The site on this tail fiber protein posed a problem of mixed chemistry. Its strands and loops placed acidic side chains close to leucines and tyrosines, among many serines and glycines that offered mostly hydroxyls and bare backbone. A binder had to cover the nonpolar parts while compensating the polar groups for the water it displaced.

Target sequence: MAQHSSLTGSDLHEPKGASTASSGEVYVADGAGSGSWQNPLGTVSNLNSYDLNGLIDDVSTTGSSVYFRVARNSVLTNVFLVLSGALSGSDSELSLYRDGILLGQSISLPVAGSGDGVKLTKNLSPTYTFTEGQVLKIETNGASTNAVKAFLTCKFTAG

Starting design, a 64-residue minibinder: MNRTLRPFKSERKAKKAAKIIRKEFGKKAKVKLIRASDGIPVLEIRYPRKDAKRINSIIDEVQQ

The structures were modeled, and all effects on binding are computed estimates that no experiment has tested.

In the starting model, the binder's three strands lay against the target loop running from Leu102 to Ser106. Binder Arg6 paired with target Glu93, and the binder's second helix made hydrogen bonds to the loops around target Ser90 and Gly142.

## Step 1: position 60

The aspartate 60 to arginine variant showed better predicted binding than the starting design. Asp60, on the second helix, had no steady contact with the target, whereas arginine formed a salt bridge with target Glu93 and a hydrogen bond to target Ser108. A long cationic side chain near this acidic patch probably outweighed the accompanying loss of hydrogen bonds from binder Asn2 to target Thr62 and from binder Arg49 to the target's Ser60 backbone. This became the best design so far.

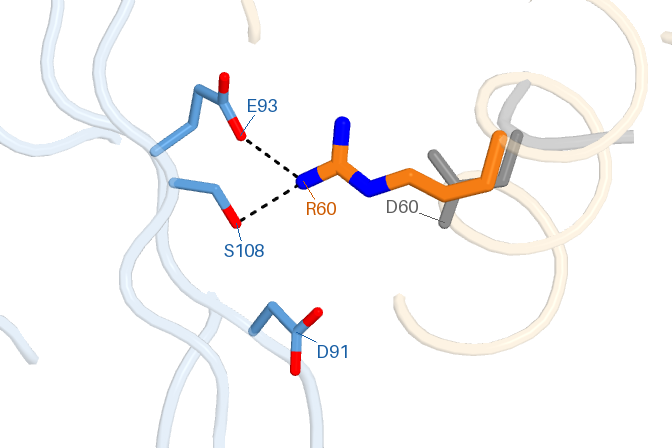
Aspartate 60 to arginine beside target Asp91, Glu93 and Ser108, with the old side chain gray, the new one orange and the target's residues blue. Throughout, dashed lines are the polar contacts of just the one model drawn; only those that persist from model to model count as bonds in the text.

## Step 2: positions 36, 42 and 60

Changing alanine 36, valine 42 and arginine 60 each to lysine had the consequence of greatly weakened predicted binding. The variant found no reliable placement on the target. Ala36, in the second strand, had rested on target Leu102 and Leu103, and Val42, in the third, on Leu102. Charges on this nonpolar surface were a plausible cause, although the substitution of Arg60 could also have contributed.

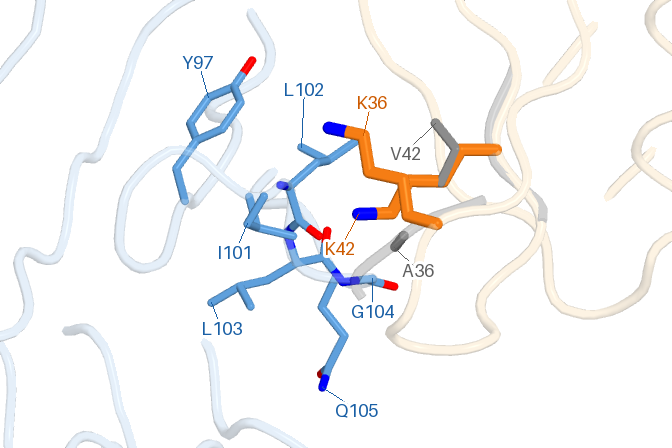
Valine 42 and alanine 36 to lysine, laid onto the earlier design's pose, near target Tyr97 and Ile101 through Gln105.

## Step 3: position 7

After proline 7 to serine, the binder was predicted to bind far more loosely. The proline ring, in the first strand, had lain against target Gly104, Gln105 and Ser106. Serine replaced that packing with a hydrogen bond to the Gly104 backbone, and binder Arg60 gained contact with target Asp91. The new bond apparently could not make up for the ring's close fit and rigidity.

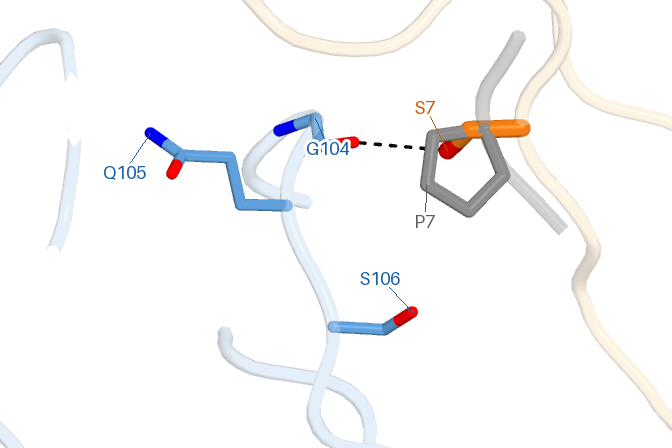
Proline 7 to serine beside target Gly104, Gln105 and Ser106.

## Step 4: positions 3, 7 and 53

The variant combining arginine 3 to glutamine, proline 7 to alanine and lysine 53 to arginine showed far poorer predicted binding. No dependable model of the complex emerged. Arg3, in the first strand, had only grazed target Tyr97 and Asn141, while Lys53, on the second helix, had leaned on target Gly89 and Ser90. Loss of the proline was a reasonable suspect given step 3, but the effects could not be separated.

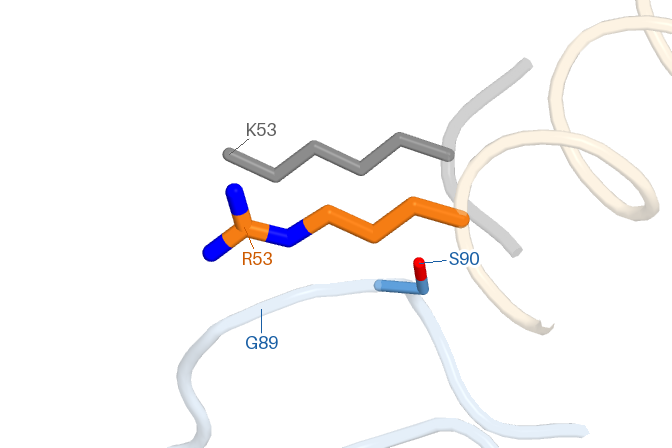
Lysine 53 to arginine beside target Gly89 and Ser90.

## Step 5: position 49

The predicted consequence of arginine 49 to leucine was essentially preserved binding. From the second helix, arginine had donated hydrogen bonds to the backbone of target Gly142 and Ser144; leucine instead settled against target Ala143. The even exchange suggested that this loop could accept either polar or nonpolar contact. Arg49 was retained.

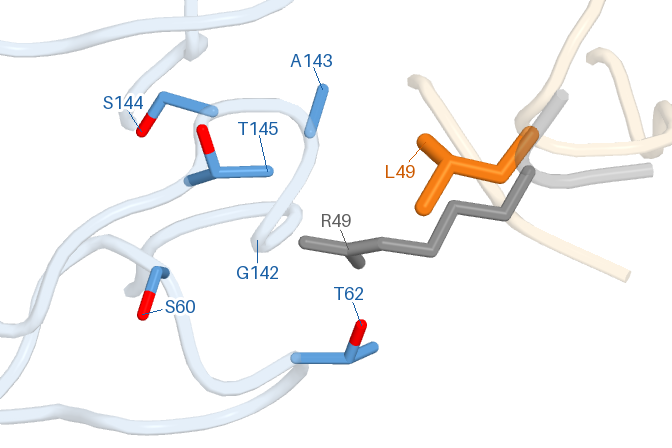
Arginine 49 to leucine near target Ser60, Thr62 and Gly142 through Thr145.

## Step 6: position 42

After valine 42 to glutamate, the binder was expected to bind much more loosely. Valine had given target Leu102 a compact hydrocarbon partner, and without it the binder had no convincing docked position. A carboxylate is costly to strip of water, and leucine offers nothing in return. Together with step 2, this suggested that the position tolerated charge of either sign poorly.

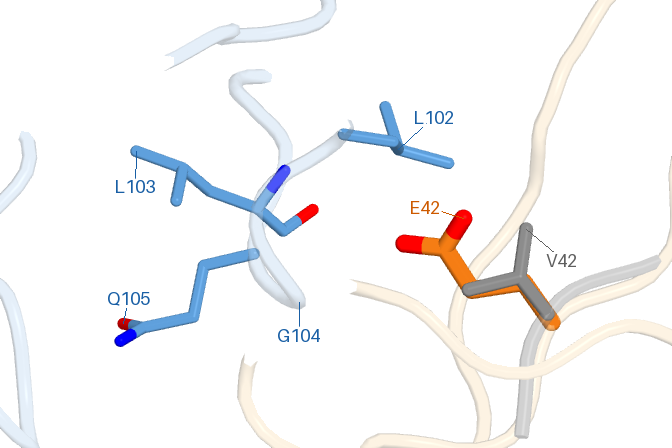
Valine 42 to glutamate, laid onto the earlier design's pose, near target Leu102 through Gln105.

## Step 7: position 6

The arginine 6 to lysine variant showed poorer predicted binding. Lysine kept the salt bridge from the first strand to target Glu93 but lost arginine's packing against that residue, and binder Arg60 lost its hydrogen bond to target Ser108. Charge alone seemed insufficient: the broad, flat guanidinium group probably also supplied a fit that lysine's small ammonium group could not.

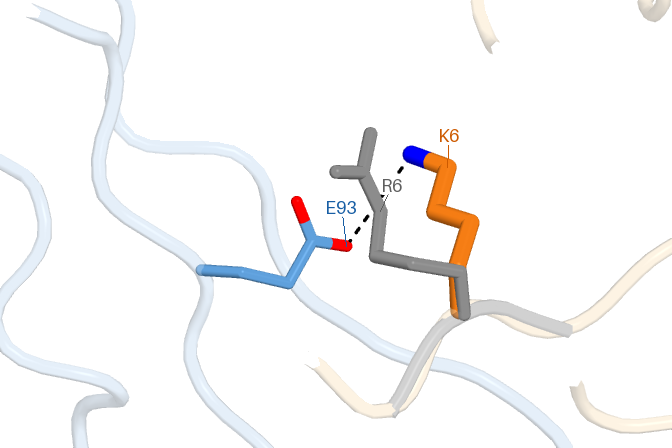
Arginine 6 to lysine beside target Glu93.

## Step 8: positions 5, 49 and 56

Leucine 5 to tyrosine, arginine 49 to histidine and asparagine 56 to tyrosine together had the consequence of sharply weakened predicted binding. The binder's placement became uncertain. Leu5, in the first strand, had pressed on target Leu102, and Asn56, on the second helix, had hydrogen-bonded to target Ser90. Position 49 had already tolerated leucine, so a buried hydroxyl at 5 or excess bulk at 56 seemed likelier explanations, though neither was isolated.

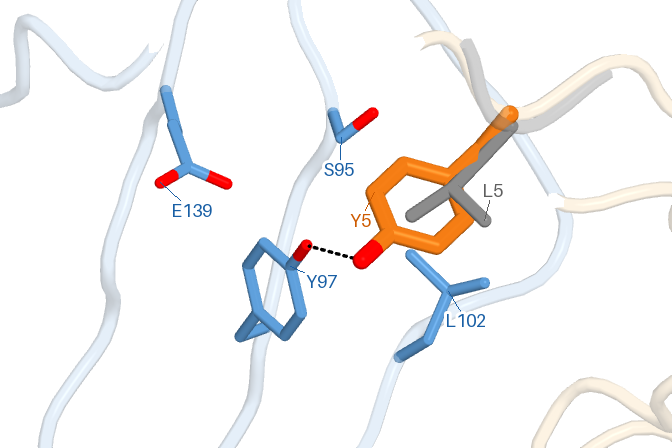
Leucine 5 to tyrosine near target Ser95, Tyr97, Leu102 and Glu139.

## Step 9: position 34

After isoleucine 34 to phenylalanine, the binder was predicted to bind more loosely. Isoleucine, in the second strand, had only brushed target Leu102, whereas the aromatic ring packed against it. Binder Ser37 also gained a hydrogen bond to the Leu102 backbone, and binder Asp38 bonded to target Tyr128 and the Gly104 backbone. These added contacts did not explain the decline.

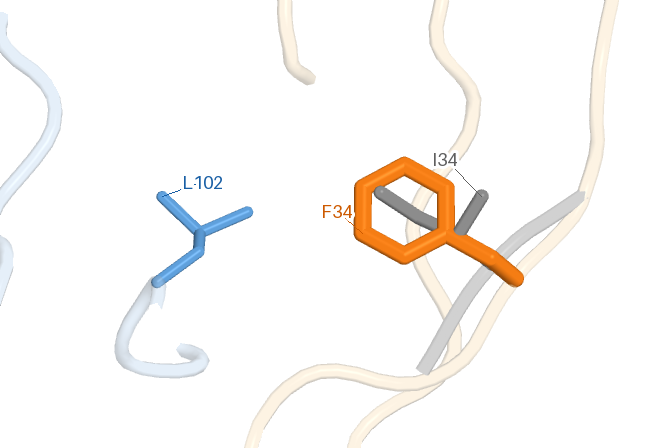
Isoleucine 34 to phenylalanine beside target Leu102.

## Step 10: positions 7, 40 and 60

The variant carrying proline 7 to serine, isoleucine 40 to tyrosine and arginine 60 to aspartate showed much poorer predicted binding. Its orientation on the target was unresolved. It repeated the unfavorable substitution of step 3 and reversed the favorable one of step 1. Ile40, in the third strand, had covered target Gly104, but the effect of a larger ring there could not be judged separately.

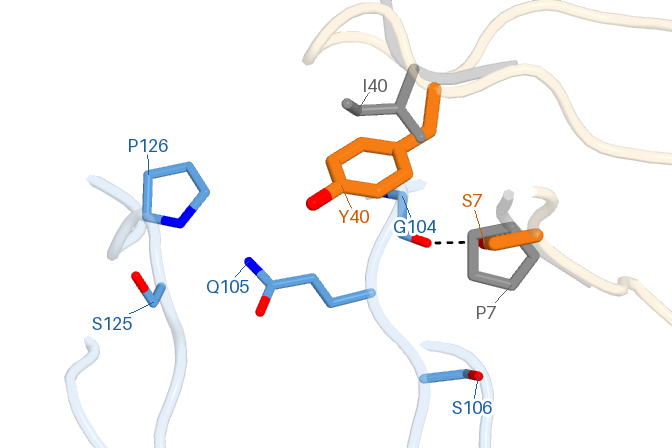
Proline 7 to serine and isoleucine 40 to tyrosine near target Gly104, Gln105, Ser106, Ser125 and Pro126.

## Step 11: position 34

The predicted consequence of isoleucine 34 to tyrosine was severely weakened binding. Isoleucine's light touch on target Leu102 gave way to a complex that could not be modeled with confidence. Both aromatic residues tried here had fared worse, suggesting that this strand position suited a smaller, branched side chain. Tyrosine's hydroxyl may have added a further penalty beside the leucine.

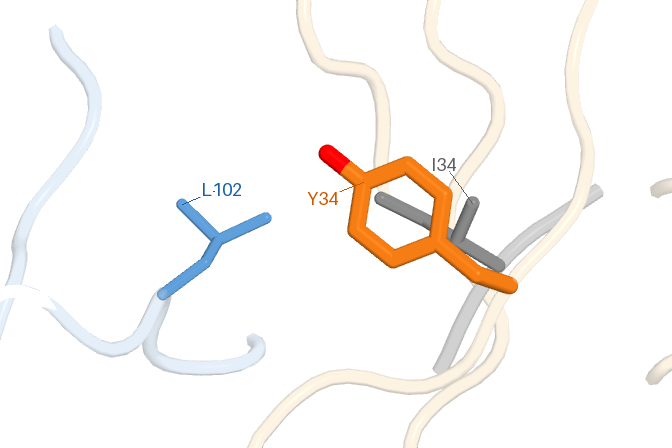
Isoleucine 34 to tyrosine beside target Leu102.

## Step 12: position 53

After lysine 53 to alanine, the binder was expected to bind more tightly. Lysine had lain against target Gly89 and Ser90, while alanine made only glancing contact with Ser90. Less contact did not itself explain the gain; removing a long, flexible side chain may have let the helix sit more comfortably against the loop, and alanine also favors helices. This became the best design so far, carrying both Arg60 and Ala53.

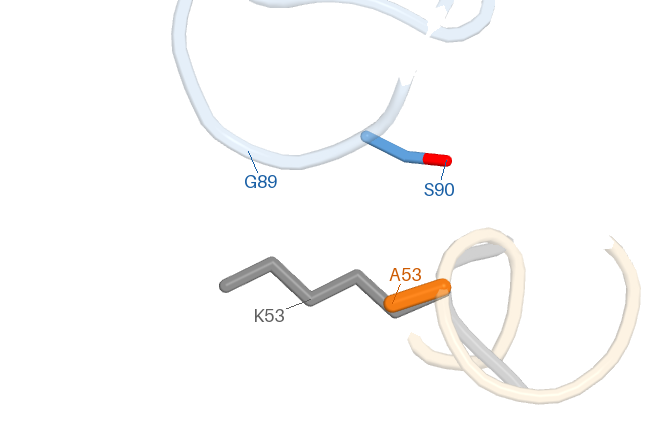
Lysine 53 to alanine beside target Gly89 and Ser90.

## Step 13: position 48

The proline 48 to threonine variant showed practically unchanged predicted binding. Neither residue, in the loop preceding the second helix, had lasting contact with the target, which probably explained why this proline mattered so much less than Pro7. The substitution was not carried forward.

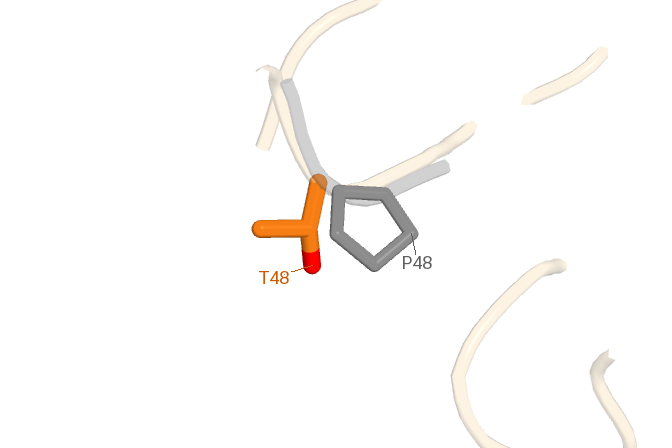
Proline 48 to threonine, with no target residue close enough to be drawn.

## Step 14: position 5

The consequence of leucine 5 to alanine was greatly weakened binding in the model. Alanine still touched target Leu102. Elsewhere, binder Asn2 regained its hydrogen bond to target Thr62, and binder Arg3 formed a hydrogen bond to target Tyr97 and a salt bridge with target Glu139. A methyl group probably buried too little of Leu102, a shortfall that these polar contacts did not appear to repay.

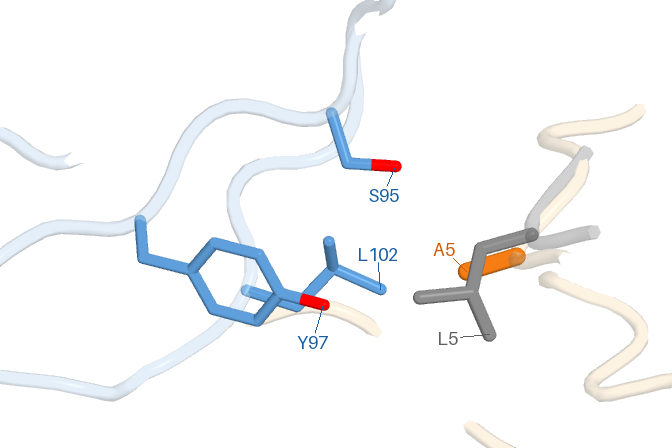
Leucine 5 to alanine near target Ser95, Tyr97 and Leu102.

## Step 15: positions 3, 4 and 40

After arginine 3 to threonine, threonine 4 to glutamine and isoleucine 40 to tyrosine, the binder was predicted to bind far more loosely. No trustworthy arrangement of the two proteins was found. Arg3 had been marginal, but Thr4, in the first strand, had both packed against and hydrogen-bonded to target Asn141. A longer side chain there, or tyrosine crowding target Gly104, could have disturbed the fit. Tyr40 had also appeared in step 10, but never alone.

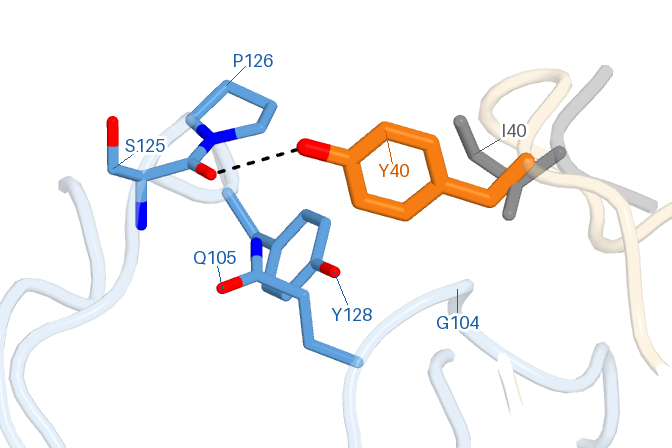
Isoleucine 40 to tyrosine near target Gly104, Gln105, Ser125, Pro126 and Tyr128.

## Step 16: positions 5, 47 and 49

The variant with leucine 5 to phenylalanine, tyrosine 47 to phenylalanine and arginine 49 to lysine showed better predicted binding. Phe5 maintained the packing on target Leu102, offering bulk without tyrosine's hydroxyl. In the third strand, Phe47 gave up Tyr47's faint contact with target Asn141 and Ala143. Lys49 kept the hydrogen bonds to the backbone of target Gly142 and Ser144 and restored the one to Ser60.

Binder Asn2 also bonded to the backbone of target Asn141 and Gly142, and binder Ala52 packed on target Ala143. A closer fit along this loop may have helped, but no single substitution could be credited. All three were kept.

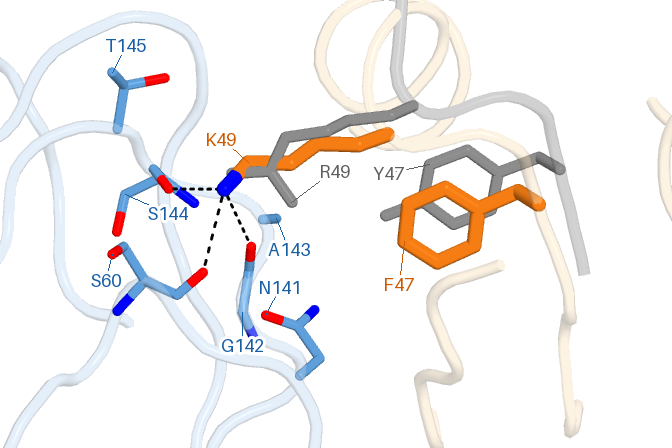
Arginine 49 to lysine and tyrosine 47 to phenylalanine near target Ser60 and Asn141 through Thr145.

## The resulting design

Best design overall: MNRTFRPFKSERKAKKAAKIIRKEFGKKAKVKLIRASDGIPVLEIRFPKKDAARINSIIREVQQ

This design differed from the start by Phe5, Phe47, Lys49, Ala53 and Arg60. Its predicted binding was far better, and its interface was modeled with confidence.

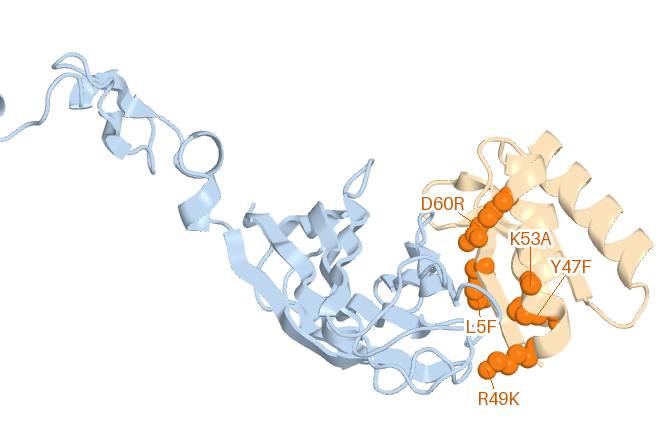
The whole final complex, with the target pale blue, the binder pale orange and the side chains that differ from the start as orange spheres.

The predictions favored nonpolar cover for the target loop around Leu102: a large hydrophobic residue at binder position 5, valine at 42, and proline at 7 against target Gly104 through Ser106. Binder Ala36 and Ile40 completed this surface, though neither was varied alone, and Ser37 anchored it with a backbone hydrogen bond.

At the target's acidic patch, they favored arginine at both 6 and 60, with Arg6 pairing with Glu93 and Arg60 with both Asp91 and Glu93. Alanine was preferred to lysine at 53, beside target Ser90. Binder Asn2, Thr4, Lys49 and Asn56 supplied hydrogen bonds to the surrounding loops, although position 49 also accepted leucine.

The choices to avoid, on these predictions, were charge at 42, aromatic rings at 34, a very small residue at 5, lysine at 6 and loss of the proline at 7. Added polar contacts did not appear to compensate for poorer packing against the target's Leu102 loop.